# Substitutions in a minibinder against a Paenibacillaceae glycosyl hydrolase

Target glycosyl hydrolase: MQEKAGGMGGVKLATSIEPVYRYMMHSHEEEWGDHPWRDWAMNIHRWDWNPGVAILAAMEYFKVTDRREVLNEIVCWVNQNEPPFHGGSMVINSVAPFAVYPDLFRVTADESYKQTAMKIADWLIERAPRTKESAFEHTVTESEAFREQVWADTVFMAVVFLARSARLFRDEHYAQEAASQLLVHYRLLQDVETNLFFHGYNCSLKSHMSAARWTRANAWMALGTPMIYREIQGLCEVPQEIGTRYREMMQAIRAVQRDDGLWPTVLDRPDYVPETSGSAGIACGIIHGISQGLLDDSFRECALNAAEGVSAQIGADGRVSGVSGGTPVLASVDDYNRVPVFPTLYGQGLVLMLLTTLHDERTRS

Starting binder, 82 residues: MSSEEELAAAEAVKEEVEALIRAIPDDAEEEEFAELLEELLALQREAEEIDSIEFAVLLVTELNYQFWVLEPKRRRARRRRQ

A model of the two together, with the target as the first chain:
Amino acid sequence: MQEKAGGMGGVKLATSIEPVYRYMMHSHEEEWGDHPWRDWAMNIHRWDWNPGVAILAAMEYFKVTDRREVLNEIVCWVNQNEPPFHGGSMVINSVAPFAVYPDLFRVTADESYKQTAMKIADWLIERAPRTKESAFEHTVTESEAFREQVWADTVFMAVVFLARSARLFRDEHYAQEAASQLLVHYRLLQDVETNLFFHGYNCSLKSHMSAARWTRANAWMALGTPMIYREIQGLCEVPQEIGTRYREMMQAIRAVQRDDGLWPTVLDRPDYVPETSGSAGIACGIIHGISQGLLDDSFRECALNAAEGVSAQIGADGRVSGVSGGTPVLASVDDYNRVPVFPTLYGQGLVLMLLTTLHDERTRS
Amino acid sequence: MSSEEELAAAEAVKEEVEALIRAIPDDAEEEEFAELLEELLALQREAEEIDSIEFAVLLVTELNYQFWVLEPKRRRARRRRQ
Repeated sequence: MQEKAGGMGGVKLATSIEPVYRYMMHSHEEEWGDHPWRDWAMNIHRWDWNPGVAILAAMEYFKVTDRREVLNEIVCWVNQNEPPFHGGSMVINSVAPFAVYPDLFRVTADESYKQTAMKIADWLIERAPRTKESAFEHTVTESEAFREQVWADTVFMAVVFLARSARLFRDEHYAQEAASQLLVHYRLLQDVETNLFFHGYNCSLKSHMSAARWTRANAWMALGTPMIYREIQGLCEVPQEIGTRYREMMQAIRAVQRDDGLWPTVLDRPDYVPETSGSAGIACGIIHGISQGLLDDSFRECALNAAEGVSAQIGADGRVSGVSGGTPVLASVDDYNRVPVFPTLYGQGLVLMLLTTLHDERTRS
Repeated sequence: MSSEEELAAAEAVKEEVEALIRAIPDDAEEEEFAELLEELLALQREAEEIDSIEFAVLLVTELNYQFWVLEPKRRRARRRRQ
């Protein structure tokens, strides 16, 4: 284990970063497989949460490596894809790519990123739809298509951005809202029986619907929580309940890790397919959680085992295998195991974030 | 209604919605998708008024899936019209 991490294992992890990045940003449709979702799953050329996870990962990669090419690609992507905010409506999942705007302002000094971040953060505070429990409502289009539904995904897709904006502006009100949203998602979605997260909650029906303890939902919470916590510390009072619930969730997640280091696509179904993107998100979340003092160092072995399992899913061309496709709250737990597997931008992005975070730790020590 | 009868009724609604989505041509106009979307939203509102929470949840989550599968079909139709 130590020989692997410090020797050939460490070289293999470091040499996988560039291929994963390049497949994410530069692969072509011919490489993506023949399936109905190919023009969504790997198509980076649109403003959406899936490319948003990729661009956030690219920014983290730039911050660690200081490679100007990567920054230029992020700037170019934003310039080409940013929607006309003034004439259109926002949906919650479309907030995700804006999470890079605080960093873009810091590295470019371009005031437009800062001005846009304020506009989007103000929209979250003042206009974003909320359920009757005051949680941000899941929205993907302008339609009422997920009425009164709260999804774990929103913590990563929108609340991370709000927290980053709170830090940029040193704004207590943005920080308080980020903390409040994080807490209400824990209260609505964390299963009191297992401490694992359900995918969604319908506030009108007062139901977790299929009540699936979906692995990528838990990844959004595992990674999103320490990312948000980092940004709002010192800007507002952060309820201790968040840290307590986070530790309880992470204990439950660790307890069901497979021998190969991955997690099944539904956490309490050990015979379900192992799922790479959620596994990468959980592992990355552990490292950030330790860094923020939310988890003790004993969790590091879990994250390193997961990194090994994730690395086995990386092809020579940087393609990440074993990624379950886009997944709404489905009608049954069984349906989650039937979601098709293919490359996705969020799969590439979560793996890139994990590899980048581990590389950063190694170079800083 | 028993849980078996509710499950069967939810399956019947699923099959009807799937048939509606299949019937939309590959190059359909935006108006056709908008009309189908309005039908699905109306079904969602009706499901939310059902007395049985278990039955309402089954229908709402089936509609979650149908909203999800409709989007890529809609995007492919836009490309074919170009």

The binder's second helix faces a target loop carrying E144, A145 and R147. Its third helix runs from the target's L205 and M209, past F146 and the G326–A331 loop, to W37, D39, W40 and R46.

All structures and binding effects here are computational predictions, not experimental measurements. Each variant is built from and compared with the incumbent, the best design so far.

## E48L, E62L and R79H

Does this variant bind the target more tightly than the starting design?

Result: Yes, it is predicted to bind more tightly, and it becomes the incumbent.

On helix 2, binder position 48 trades a salt bridge with target R147 for nonpolar contact with target L205. On helix 3, position 62 has no steady partner as glutamate but meets target A331 as leucine, while H79 loses the arginine's salt bridge to target D39. Added hydrophobic contact plausibly outweighs the lost charge pairs, though no substitution is tested alone.

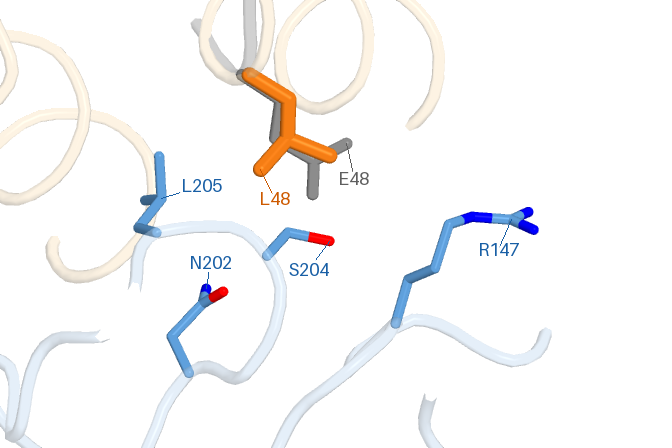
E48L beside target R147, N202, S204 and L205, with the old side chain gray, the new one orange and target residues blue. Each close-up shows one of several predicted models, with close polar atoms joined by dashes; the text counts only contacts that most of the models share.

## V57L, L62I and E71T

Is this variant a poorer binder than the incumbent?

Result: Yes, it is predicted to be far poorer.

In the incumbent's third helix, V57 rests against target L205, S207 and M209, L62 against A331, and E71 against T141. The variant has no reliably modelled placement, so its contacts are unknown. Leucine may crowd position 57, and two new β-branched residues may strain the helix.

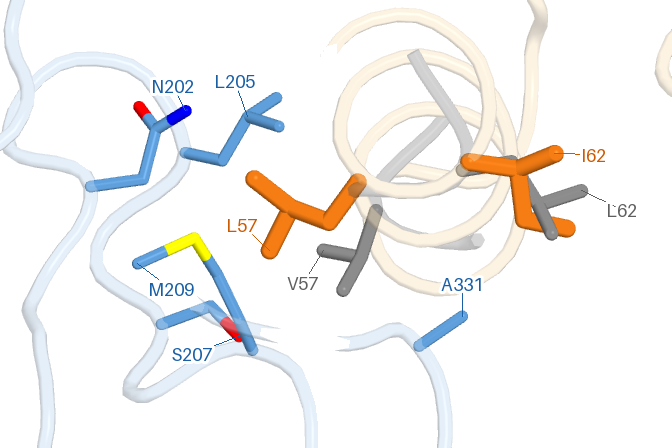
V57L and L62I overlaid on the incumbent's pose, near target L205, S207, M209 and A331.

## Q44M, T61L and V69M

Do these substitutions improve binding, or are they a liability?

Result: They are a large predicted liability.

Binder Q44 hydrogen-bonds to the backbone of target A145, a bond methionine is unlikely to replace. Binder T61 nestles among target M209, V329, L330 and A331, where leucine may be too bulky, and binder V69 only grazes target W37. The variant's docking is too uncertain to tell these effects apart.

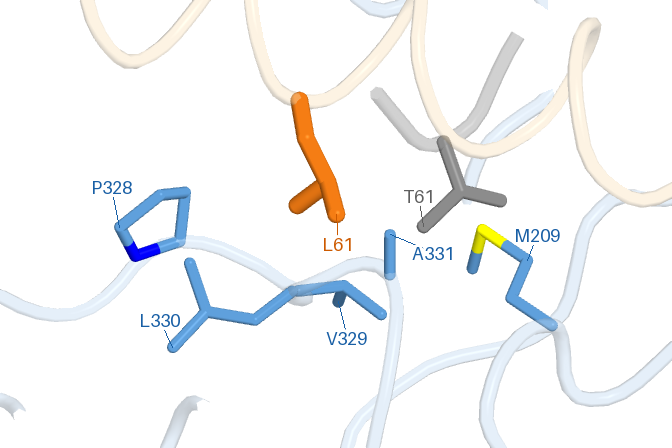
T61L superimposed on the incumbent's pose, with target M209 and P328–A331.

## L58D and W68R

Is this pair an upgrade?

Result: No, the prediction is a steep downgrade, with no dependable binding arrangement.

Binder W68 lies against target W37, W40, G326 and P328 and hydrogen-bonds to the G326 backbone. Arginine would put a flexible, charged chain where a broad ring fits. Binder L58 hardly reaches target A331, but aspartate there could destabilize helix 3.

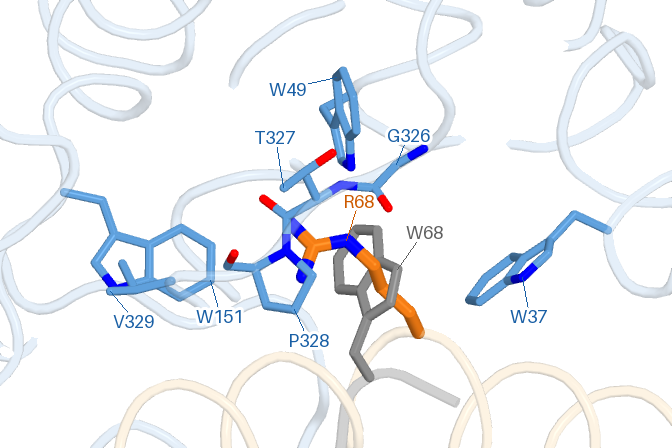
W68R laid over the incumbent's pose, near target W37, G326 and P328.

## L41I, A56R and R75Y

Does this variant hold the target more tightly than the incumbent?

Result: No, it is expected to bind far less tightly.

Binder A56 sits against target L205, perhaps leaving little room for arginine. Binder R75 leans on target W40 and R46 and pairs with D39, a salt bridge tyrosine cannot make. Binder L41 only brushes target E144 and A145. No trustworthy complex emerges, so the cause stays open.

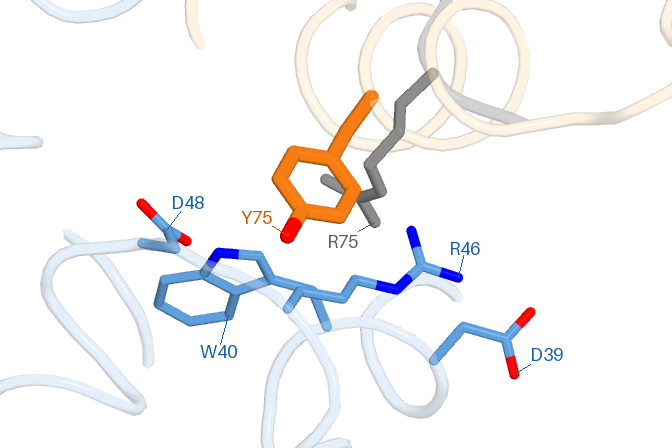
R75Y with target D39, W40, R46 and D48.

## Q44M, V57A and E71K

Is this a weaker binder than the incumbent?

Result: Yes, much weaker by prediction, and its position on the target is unresolved.

Methionine again removes the amide that links binder Q44 to target A145. Alanine at binder position 57 offers less surface to target L205, S207 and M209. Lysine reverses the charge of binder E71, next to target T141. Any of these could contribute.

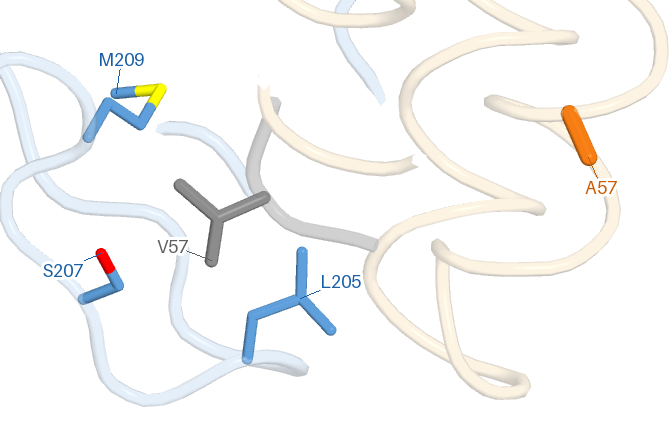
V57A overlaid on the incumbent's pose, beside target L205, S207 and M209.

## L41F and H79R

Does this pair help binding or hinder it?

Result: It improves predicted binding, and both substitutions enter the incumbent.

Where binder L41 skims target E144 and A145, the larger F41 makes fuller contact and reaches E142. Restoring binder R79 gives an idle position salt bridges to target E29 and D39. Both gains are chemically sensible, and together they seem to outweigh a new close approach between the negative charges of binder E38 and target E144.

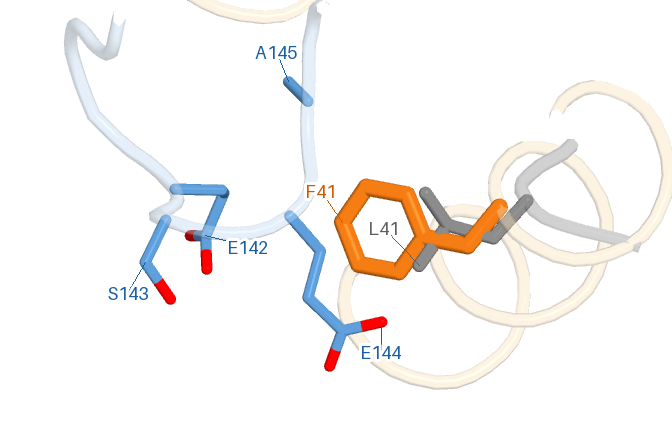
L41F against the target's E142–A145 loop.

## R45W and W68L

Is this variant an upgrade?

Result: No, it is a major computed downgrade, without a credible docked structure.

Tryptophan at binder position 45 forfeits the salt bridge to target E144, although it removes a positive charge near target R147. Leucine keeps binder position 68 hydrophobic but cannot hydrogen-bond to target G326 and would cover less of W37 and P328. Both replacements of W68 fare badly, suggesting that its indole ring matters, but each has a companion substitution.

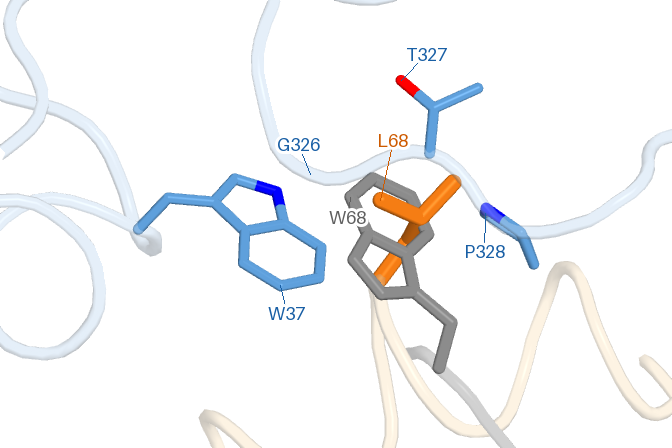
W68L superimposed on the incumbent's pose, with target W37 and G326–P328.

## V60I and F67I

Does this variant bind more tightly than the incumbent?

Result: Yes, tighter binding is predicted, and it takes over as the incumbent.

Binder I60, like the valine, only lightly touches target Q149, N202, L205 and M209. Binder I67 keeps contact with target F146 but gives up A145. Elsewhere, binder F41 gains target F146 and binder L62 regains A331, while binder L37 and F41 leave target E142 and binder Q44 loses a hydrogen bond to the target's E144 backbone. The smaller residue at 67 may let F41 settle against F146, but the contacts do not clearly explain the gain.

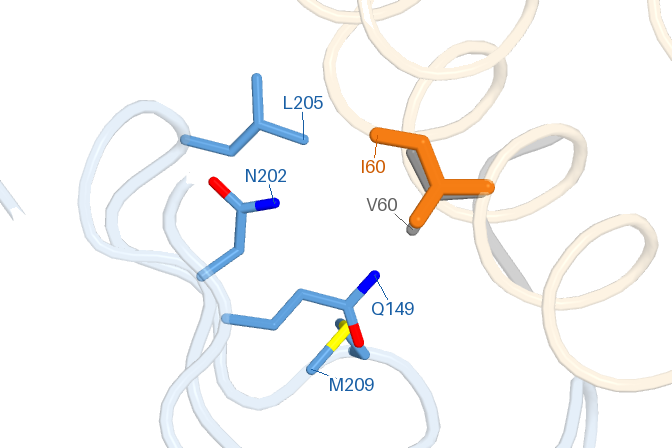
V60I among target Q149, N202, L205 and M209.

## Q44L and T61V

Is this variant a poorer binder than the incumbent?

Result: Yes, far poorer in the model, which cannot place it with confidence.

Binder Q44 now only grazes target F146 and Q149, while binder T61 contacts target M209, L330 and A331. Valine is close to threonine in size, so crowding is an unconvincing explanation. Both substitutions remove polar groups, which may matter, but T61 never changes without Q44, leaving its role uncertain.

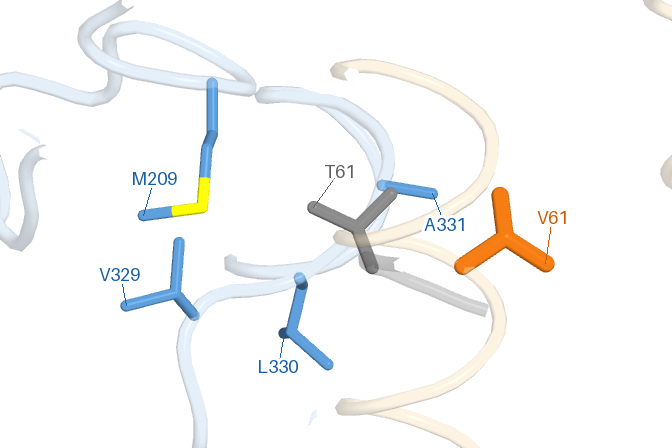
T61V laid over the incumbent's pose, near target M209 and V329–A331.

## V57Y and E71Y

Are these tyrosines an asset or a liability?

Result: They are predicted to be a severe liability, and the binding mode is undetermined.

Binder V57 touches target M209, where a large ring may not fit. Binder E71 now lies against target W40 and forms a salt bridge with R46, which neutral tyrosine would lose.

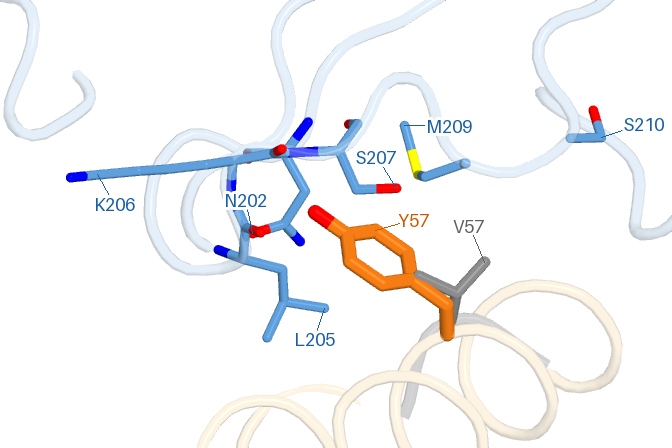
V57Y overlaid on the incumbent's pose, near target L205, S207, M209 and S210.

## V57Q and E71T

Is this pair an upgrade?

Result: No, it is a sharp predicted downgrade, again with no reliable placement.

Glutamine at binder position 57 would set a polar amide against target M209, and threonine at 71 cannot form the salt bridge with target R46. Larger, smaller and polar replacements of V57 all fare badly, but E71 changes alongside every one, so either position could be responsible.

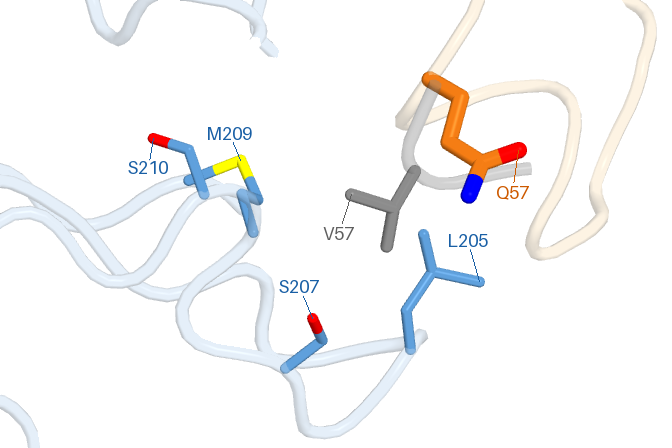
V57Q with target L205, S207, M209 and S210.

## R45F, N64D and R75K

Does this variant bind the target more tightly than the incumbent?

Result: No, far less tightly according to the prediction, and the binder shifts on the target.

Binder F45 still touches target R147 but loses the E144 salt bridge. Binder D64 keeps target F146 and the hydrogen bond to Q149, yet loses the bond to the V329 backbone, probably because aspartate lacks asparagine's donor group. Binder K75 leaves target D39, W40 and R46 and merely brushes D48 and V140. Binder F41 and L48 also slip from target F146 and R147, respectively. These combined losses likely explain the decline.

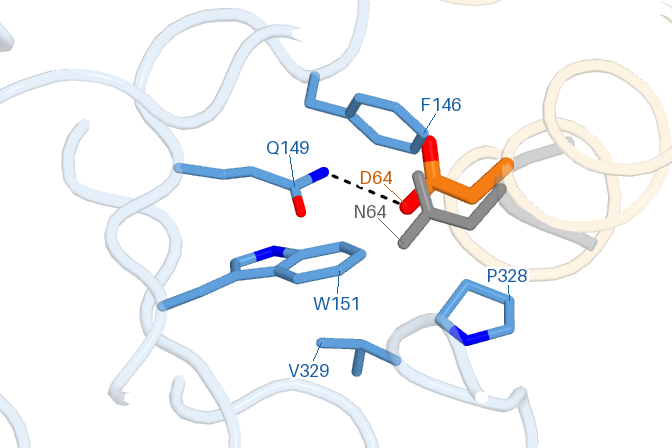
N64D near target F146, Q149, W151, P328 and V329.

## The final design

The best design carries L41F, E48L, V60I, E62L and F67I, with R79 restored. It is predicted to bind far better than the start, through a confidently modelled interface.

Final sequence: MSSEEELAAAEAVKEEVEALIRAIPDDAEEEEFAELLEELFALQREALEIDSIEFAVLLITLLNYQIWVLEPKRRRARRRRQ

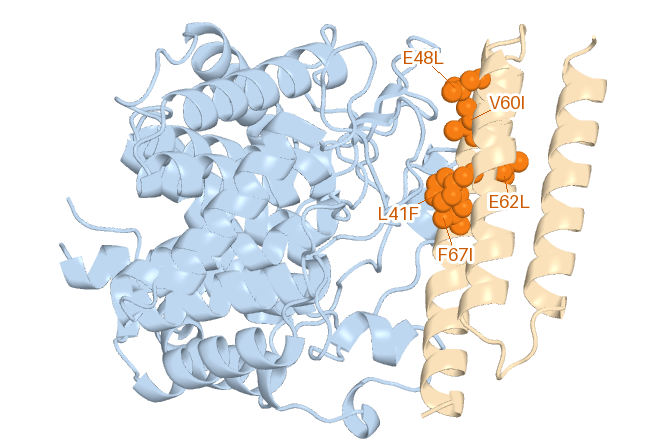
The final complex, with the target pale blue, the binder pale orange and side chains that differ from the start as orange spheres.

## What this target wants from a binder

Because substitutions come in groups, preferences at single positions are inferences. The predictions favor hydrophobic binder residues facing the target's loops: F41 at V140 and E144–F146, L48 at R147 and L205, L62 at A331, and I67 at F146, accompanied by I60. They favor keeping compact A56, V57 and T61 along target L205, M209 and L330, with binder Y65 also meeting L330.

Binder W68 appears central, supplying a broad ring for target W37, W40 and P328 and a hydrogen bond to G326. Binder N64 supplies an amide for target Q149 and V329. The favored charge pairs join binder R45 to target E144, E71 to R46, R75 to D39, and R79 to E29 and D39.

The predictions argue against replacing W68, adding bulk at 56, 57 or 61, making Q44 nonpolar, or removing the hydrogen-bond donor at 64. They also discourage altering R45, E71 or R75, even with a swap as conservative as arginine to lysine.